A tyrosine lying beside two glycines on one helix marks the binding site on this YfcL family protein from Gammaproteobacteria. The glycines leave a shallow surface, bordered by hydrophobic and charged side chains.

Target sequence: MTLEQTEQIIDQFVANILANGSDDELFASGYLQGHLDLILKGSQQAQHSFEQFMQRMEQSLSDAYGKNELSQIDRKLVEHCWSELKVKIC

Starting minibinder, 89 residues: DDERRRKLRRIKRRLRRVQRRIRRRVRRAADESDDDDFDDIIQRIFGRGDVDPVDEIPRVSEYDFPPVLVYVYIFFREKRERLDALLRR

Structure prediction before any mutation:
């Protein structure tokens, strides 16, 4: 999977939640997309493989979870959202 | 048509609610900062309109704001602005 194909799938996933999702899903997908936008831009500039991009995404989320930026409920929403997106990009 | 416009207004209202939720999380996470700073700081960093928000995120850390949550706040603000433009037509 190329990073361009990955970006297209991410955009479709987020657009569907924007149009049809709950407030919780919109929050979780927005938070997830914040990580995705930052990591994807860096990986595209560095010409990373898909596997390198995915490793950086998992690290980015893990680091954020360790900083307790999110409540436990919000963290679980983000984790669920990420798991659903991974089915589509992997 | 009228159904499309109703859907866009519903999406805009949801974005507003979620954006307020994000702002509350940012303020809770940045407990050491007082609350009069967030809007002023966001305007200082992102209000010029000539920069990519991704590039300015490191400056957010100078104020102890969680950088990803701030990015998401700006991201949803931009989506609301785009919806406002579509609804004016």
């Amino acid at each position: 999977m190329t990073l361009e194909q990955t970006e297209q799938i991410i955009d479709q996933f987020v657009a569907n939640i924007l149009a049809n999702g709950s407030d919780d899903e919109l929050f979780a997908s927005g938070y997830l997309q914040g990580h995705l936008d930052l990591i994807l831009k860096g990986s595209q500039q560095a010409q990373h493989s898909f596997e390198q991009f995915m490793q950086r995404m998992e690290q980015s989320l893990s680091d954020a979870y360790g900083k307790n930026e999110l409540s436990q409920i919000d963290r679980k929403l983000v984790e669920h959202c990420w798991s659903e997106l991974k089915v589509k990009i992997c | 048509d009228d159904e499309r416009r109703r859907k866009l207004r519903r999406i805009k209202r949801r974005l507003r609610r979620v954006q307020r939720r994000i702002r509350r999380r940012v303020r809770r996470a940045a407990d050491e900062s007082d609350d009069d700073d967030f809007d002023d700081i966001i305007q200082r960093i992102f209000g010029r309109g000539d920069v990519d928000p991704v590039d300015e995120i490191p400056r957010v850390s100078e104020y102890d704001f969680p950088p990803v949550l701030v990015y998401v706040y700006i991201f949803f603000r931009e989506k609301r602005e785009r919806l406002d433009a579509l609804l004016r037509r």

Binder helix 1 lies over target Leu18, Leu26 and Phe27 and forms salt bridges with nearby aspartates. Helix 4 covers target Gly30, Tyr31 and Gly34, while helix 3 reaches target Leu38 and Lys41. All structures and binding outcomes are computed, not measured. Each trial makes one or more swaps in the parent sequence, the best design so far. Residues are the binder's unless assigned to the target.

Trial 1, p.Val72Gln, is predicted to weaken binding greatly. Val72 rests against target Gly30 and Tyr31, and with glutamine there the complex cannot be placed reliably. In this background, burying a polar amide may cost more than it returns.

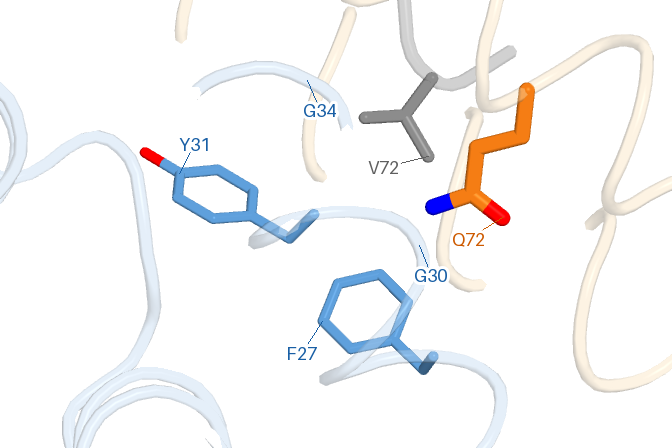
The p.Val72Gln swap, with the old side chain in gray, the new one in orange, and target Phe27, Gly30, Tyr31 and Gly34 in blue. These views use one predicted model apiece and draw its polar contacts as dashes; a bond that most other predictions lack is treated as absent in the text.

In trial 2, p.Ile57Val + p.Val72Tyr gives a much poorer predicted binder. Ile57 only grazes target Leu38, whereas Val72 is central to the site. The variant has no dependable binding mode. Tyrosine may be too bulky against the target helix, although neither swap is tested alone.

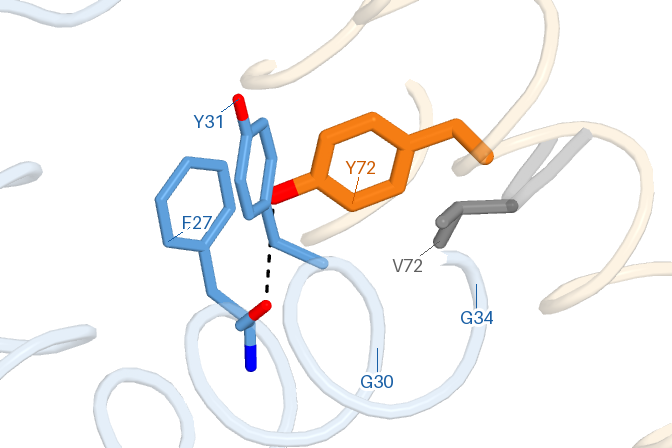
The p.Val72Tyr swap beside target Phe27, Gly30, Tyr31 and Gly34.

Trial 3 combines p.Arg14Val + p.Arg17Ile + p.Arg21Lys + p.Val68His, and the modelled interaction gets weaker. Position 14 trades hydrogen bonds to the backbone of target Leu18 and Gly21 for packing, while positions 17 and 21 lose their salt bridges to target Asp23 and Asp24, respectively. His68 reaches target Glu69 but leaves Gly34, and the binder shifts. The lost polar contacts plausibly outweigh the new ones.

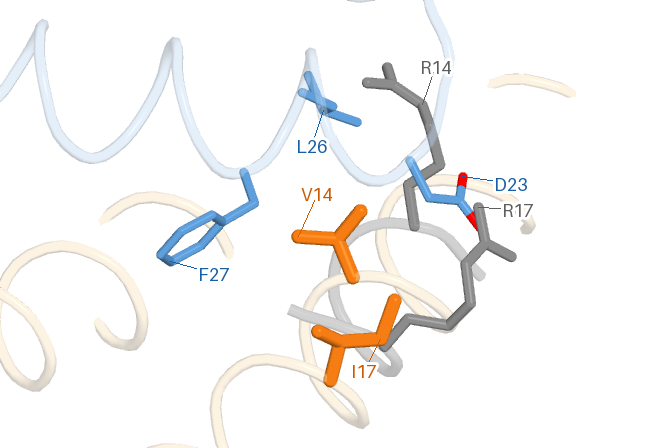
The p.Arg14Val and p.Arg17Ile swaps near target Asp23, Leu26 and Phe27, with the old binder superimposed on the new pose.

For trial 4, p.Asp1Ser + p.Val68Phe, the predicted effect is positive. Phe68 keeps valine's contacts with target Tyr31, Gly34 and His35 and extends to Leu38. Position 1 has no lasting target contact either way, so broader coverage by the ring is the likelier cause. Both swaps enter the parent sequence.

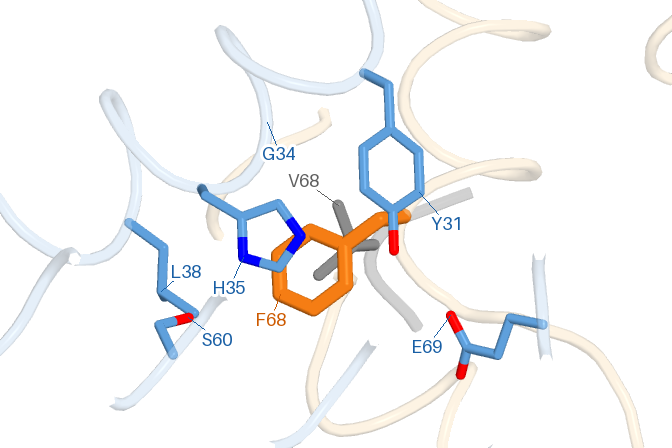
The p.Val68Phe swap among target Tyr31, Gly34, His35, Leu38, Ser60 and Glu69.

Trial 5, p.Phe76His + p.Lys79Tyr, is expected to reduce affinity sharply. In the parent sequence, Phe76 covers target Leu26 and Gly30, and Lys79 meets target Leu18. No reliable complex emerges for the variant. A polar imidazole may suit the nonpolar patch poorly, but the tyrosine could also contribute.

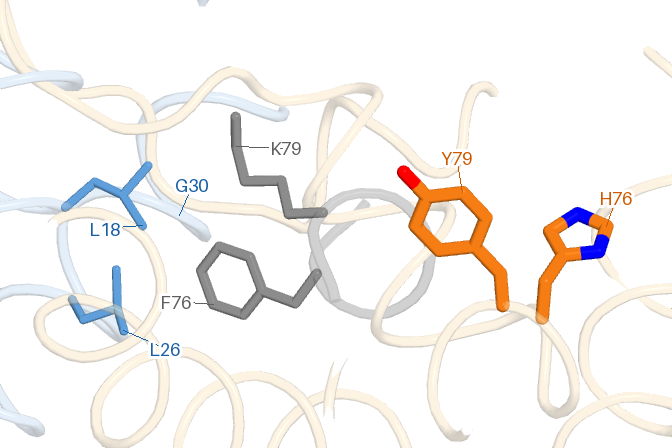
The p.Phe76His and p.Lys79Tyr swaps near target Leu18, Leu26 and Gly30, with the variant superimposed on the earlier pose.

With p.Val54Glu in trial 6, the modelled interaction gets much weaker. Val54 sits against target Asp37 and Leu38. Glutamate holds neither contact, and the neighbouring salt bridge from Asp55 to target Lys41 disappears. Lost hydrophobic packing, perhaps compounded by repulsion from target Asp37, is a likely cause.

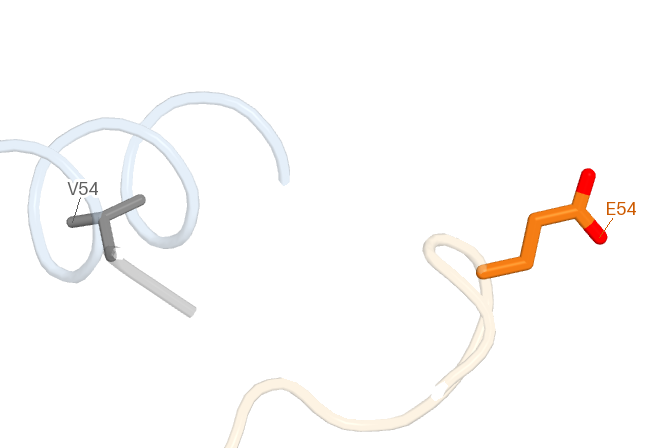
The p.Val54Glu swap, with the old binder superimposed on the new pose.

The trial 7 variant, p.Arg21Lys + p.Val54Trp, is a poorer predicted binder. Lys21 keeps the salt bridge to target Asp74 but loses arginine's contacts with target Asp24 and Phe27. Trp54 finds no stable contact, and Asp55 again parts from target Lys41. Either swap could be responsible, but size seems to matter at position 54 alongside hydrophobicity.

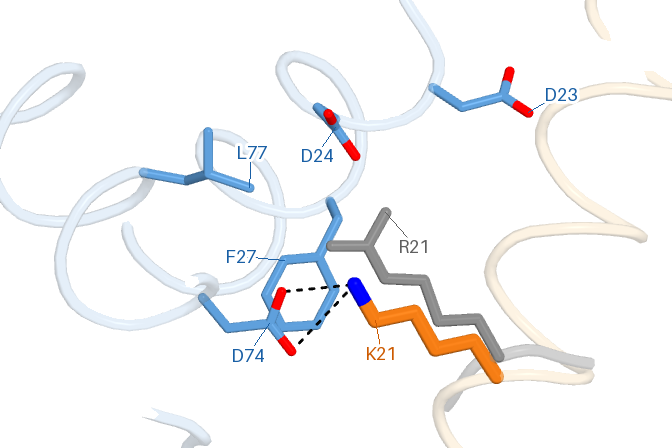
The p.Arg21Lys swap near target Asp23, Asp24, Phe27, Asp74 and Leu77.

Trial 8, p.Val72Gln, is predicted to strengthen binding and is carried forward. Gln72 retains the packing against target Gly30 and Tyr31 and adds hydrogen bonds to the backbone of target Phe27 and Tyr31. The same swap is strongly unfavorable in trial 1, where the background differs only at positions 1 and 68. Phe68 may steady helix 4 enough for the amide to find its partners.

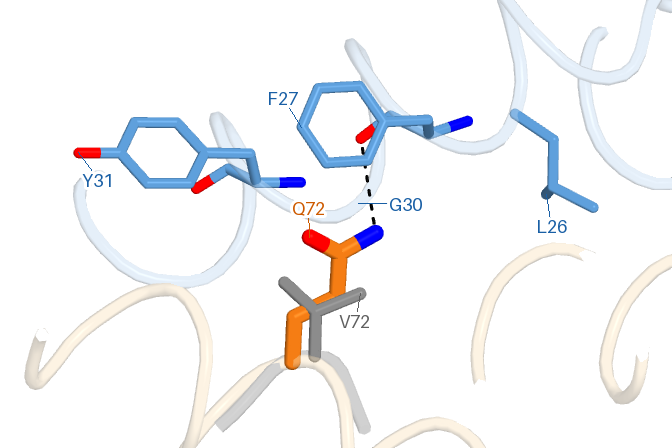
The p.Val72Gln swap beside target Leu26, Phe27, Gly30 and Tyr31.

In trial 9, p.Asp36Pro + p.Phe75Met leaves predicted binding about the same. Met75 preserves the contact with target Gln33 and also reaches Gly30, while position 36 stays off the interface. An aromatic ring seems dispensable at position 75, but neither swap is retained.

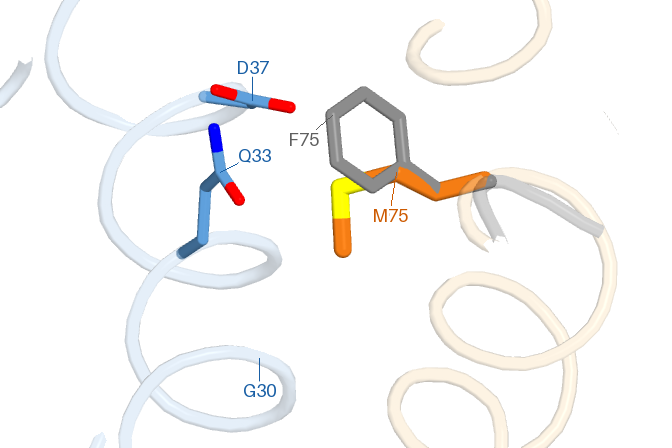
The p.Phe75Met swap near target Gly30, Gln33 and Asp37.

The predicted effect of p.Glu62Lys, in trial 10, is strongly negative. Neither side chain makes a persistent contact with the target, so the contacts do not explain the cost of this charge reversal.

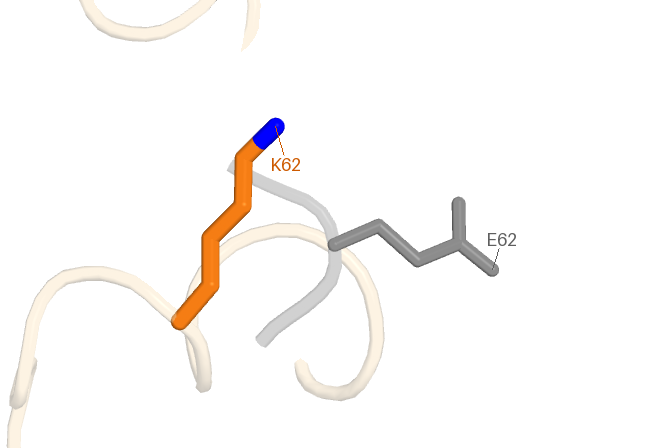
The p.Glu62Lys swap, with the old binder superimposed on the new pose.

Trial 11, p.Ile11Gln + p.Arg14Lys + p.Asp31Pro + p.Lys79Gln, is expected to enhance affinity. Gln11 touches target Ala19 as well as Leu18. Lys14 keeps hydrogen bonds to the backbone of target Ile17, Leu18 and Gly21, though it gives up Ser22 and the Asp23 salt bridge. Position 31 remains off the interface and position 79 at its fringe, while Arg25 gains packing against target Phe27 and Asp74. Helix 1 may seat better, but no single swap can be credited. All four join the parent sequence.

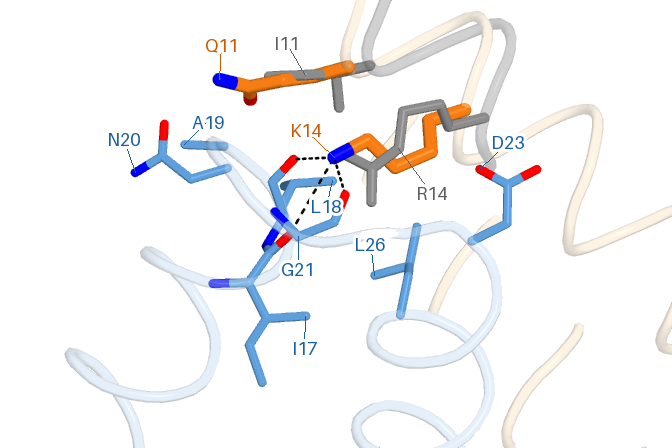
The p.Ile11Gln and p.Arg14Lys swaps near target Ile17, Leu18, Ala19, Gly21, Asp23 and Leu26.

In trial 12, p.Phe68Ile + p.Phe75Leu + p.Phe76Leu + p.Arg82Met is predicted to weaken binding. Ile68 loses target Leu38 and a backbone hydrogen bond to target Glu69, and Leu76 no longer holds target Leu26 and Gly30. Leu75 still meets target Gln33, Met82 makes no lasting contact, and Arg25 moves off target Asp74. Shorter reach at positions 68 and 76 is a plausible explanation.

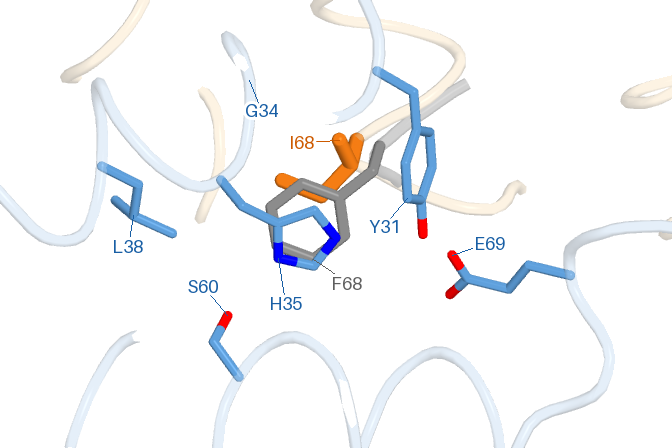
The p.Phe68Ile swap among target Tyr31, Gly34, His35, Leu38, Ser60 and Glu69.

For p.Ala29Leu in trial 13, the predicted effect is roughly neutral. Leucine rests against target Glu69, which alanine only brushes. Arg25 gains backbone partners at target Asn68 and Glu69 but stops packing against Phe27 and Asp74, and Lys14 loses target Leu26. Gains and losses may cancel, and the parent sequence stands.

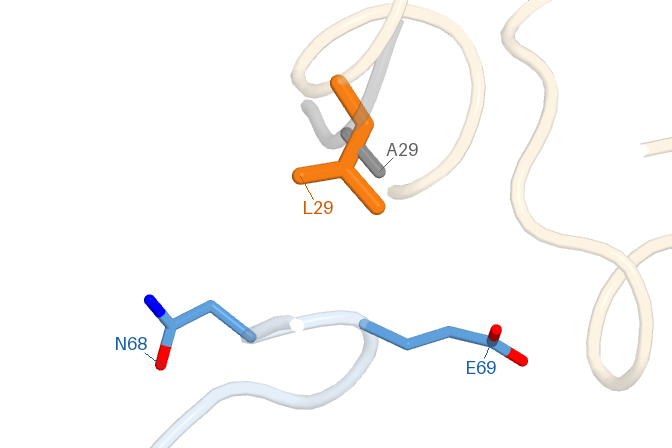
The p.Ala29Leu swap beside target Asn68 and Glu69.

With p.Phe75Met + p.Arg77Thr in trial 14, the modelled interaction is essentially unchanged. Met75 lets go of target Gln33, and position 77 has no regular partner before or after. New packing by Phe68 against target Glu69 and by Gln79 against target Leu18 may compensate. Neither swap is kept.

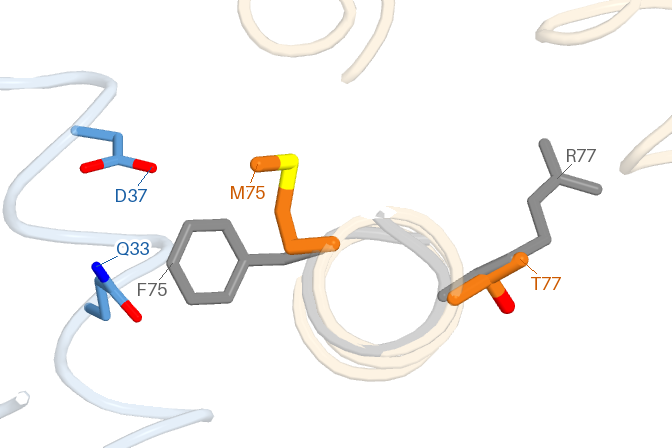
The p.Phe75Met and p.Arg77Thr swaps, with target Gln33 and Asp37.

Trial 15 tests p.Phe75Met alone, and expected affinity stays about level. The contact with target Gln33 is again lost as Gln79 settles against target Leu18, suggesting that the ring contributes little overall. The parent sequence keeps Phe75.

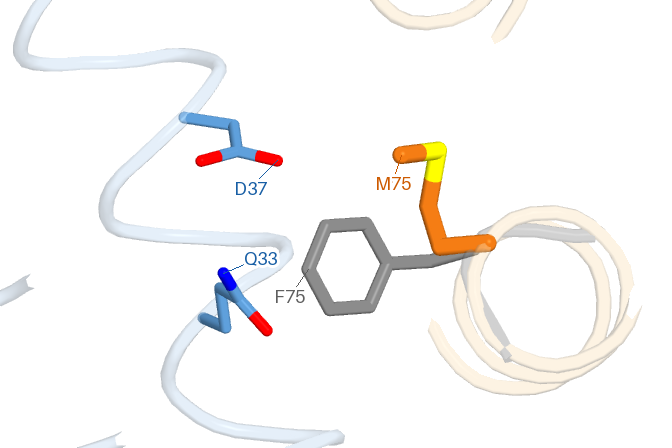
The p.Phe75Met swap, with target Gln33 and Asp37.

In trial 16, p.Phe38Glu + p.Glu62Lys gives a far poorer predicted binder. Neither position engages the target directly, yet Arg25 loses packing against target Phe27 and Asp74, as does Val54 against target Lys41. An indirect effect on the binder's fold or charge is possible. Because p.Glu62Lys is already costly alone, the role of p.Phe38Glu is unresolved.

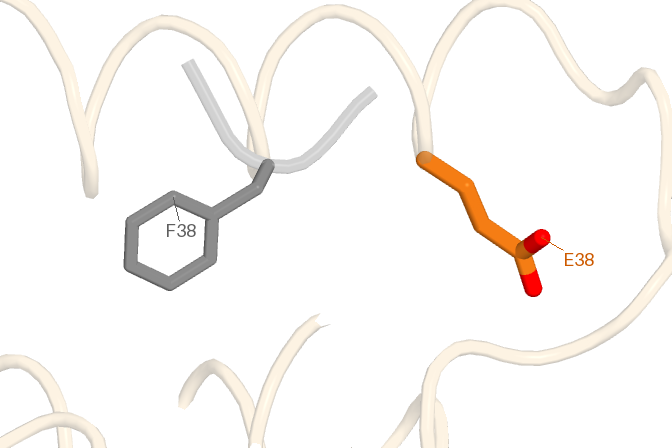
The p.Phe38Glu swap, with the old binder superimposed on the new pose.

The best design overall comes from trial 11 and is a far better predicted binder than the start. It carries p.Asp1Ser + p.Ile11Gln + p.Arg14Lys + p.Asp31Pro + p.Val68Phe + p.Val72Gln + p.Lys79Gln.

Final sequence: SDERRRKLRRQKRKLRRVQRRIRRRVRRAAPESDDDDFDDIIQRIFGRGDVDPVDEIPRVSEYDFPPFLVYQYIFFREQRERLDALLRR

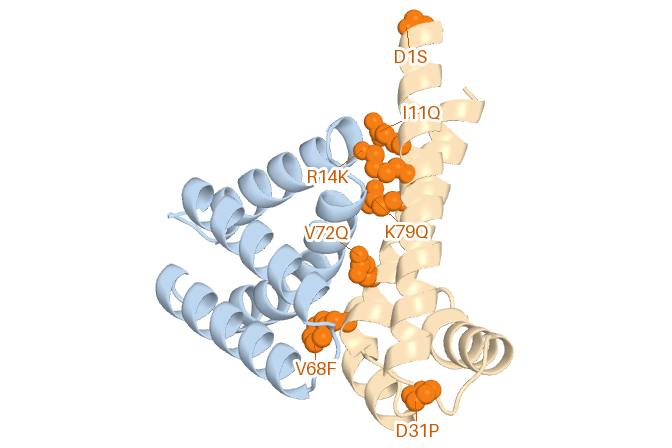
The final complex, with the target in pale blue, the binder in pale orange and side chains that differ from the start as orange spheres.

The predictions favor a helix that covers the target's glycine-bearing face, with phenylalanine at position 68 over target Tyr31, Gly34, His35 and Leu38, and probably another at 76 over target Leu26 and Gly30. Between them, Gln72 can hydrogen-bond to the target backbone, a benefit seen only in the background containing Phe68. Position 75 accepts phenylalanine or methionine. On helix 1, the favored designs have long basic side chains: lysine or arginine at 14 for the backbone around target Leu18, and arginines at 17, 21 and 25 for target Asp23, Asp24 and Asp74. A small hydrophobic residue suits position 54, with Asp52 and Asp55 pairing with target Lys41. The predictions disfavor glutamate at 54 and lysine at 62. On the less direct evidence of combined swaps, they also disfavor bulky aromatics at 54 or 72, replacing the phenylalanines at 68 and 76, and stripping positive charge from helix 1.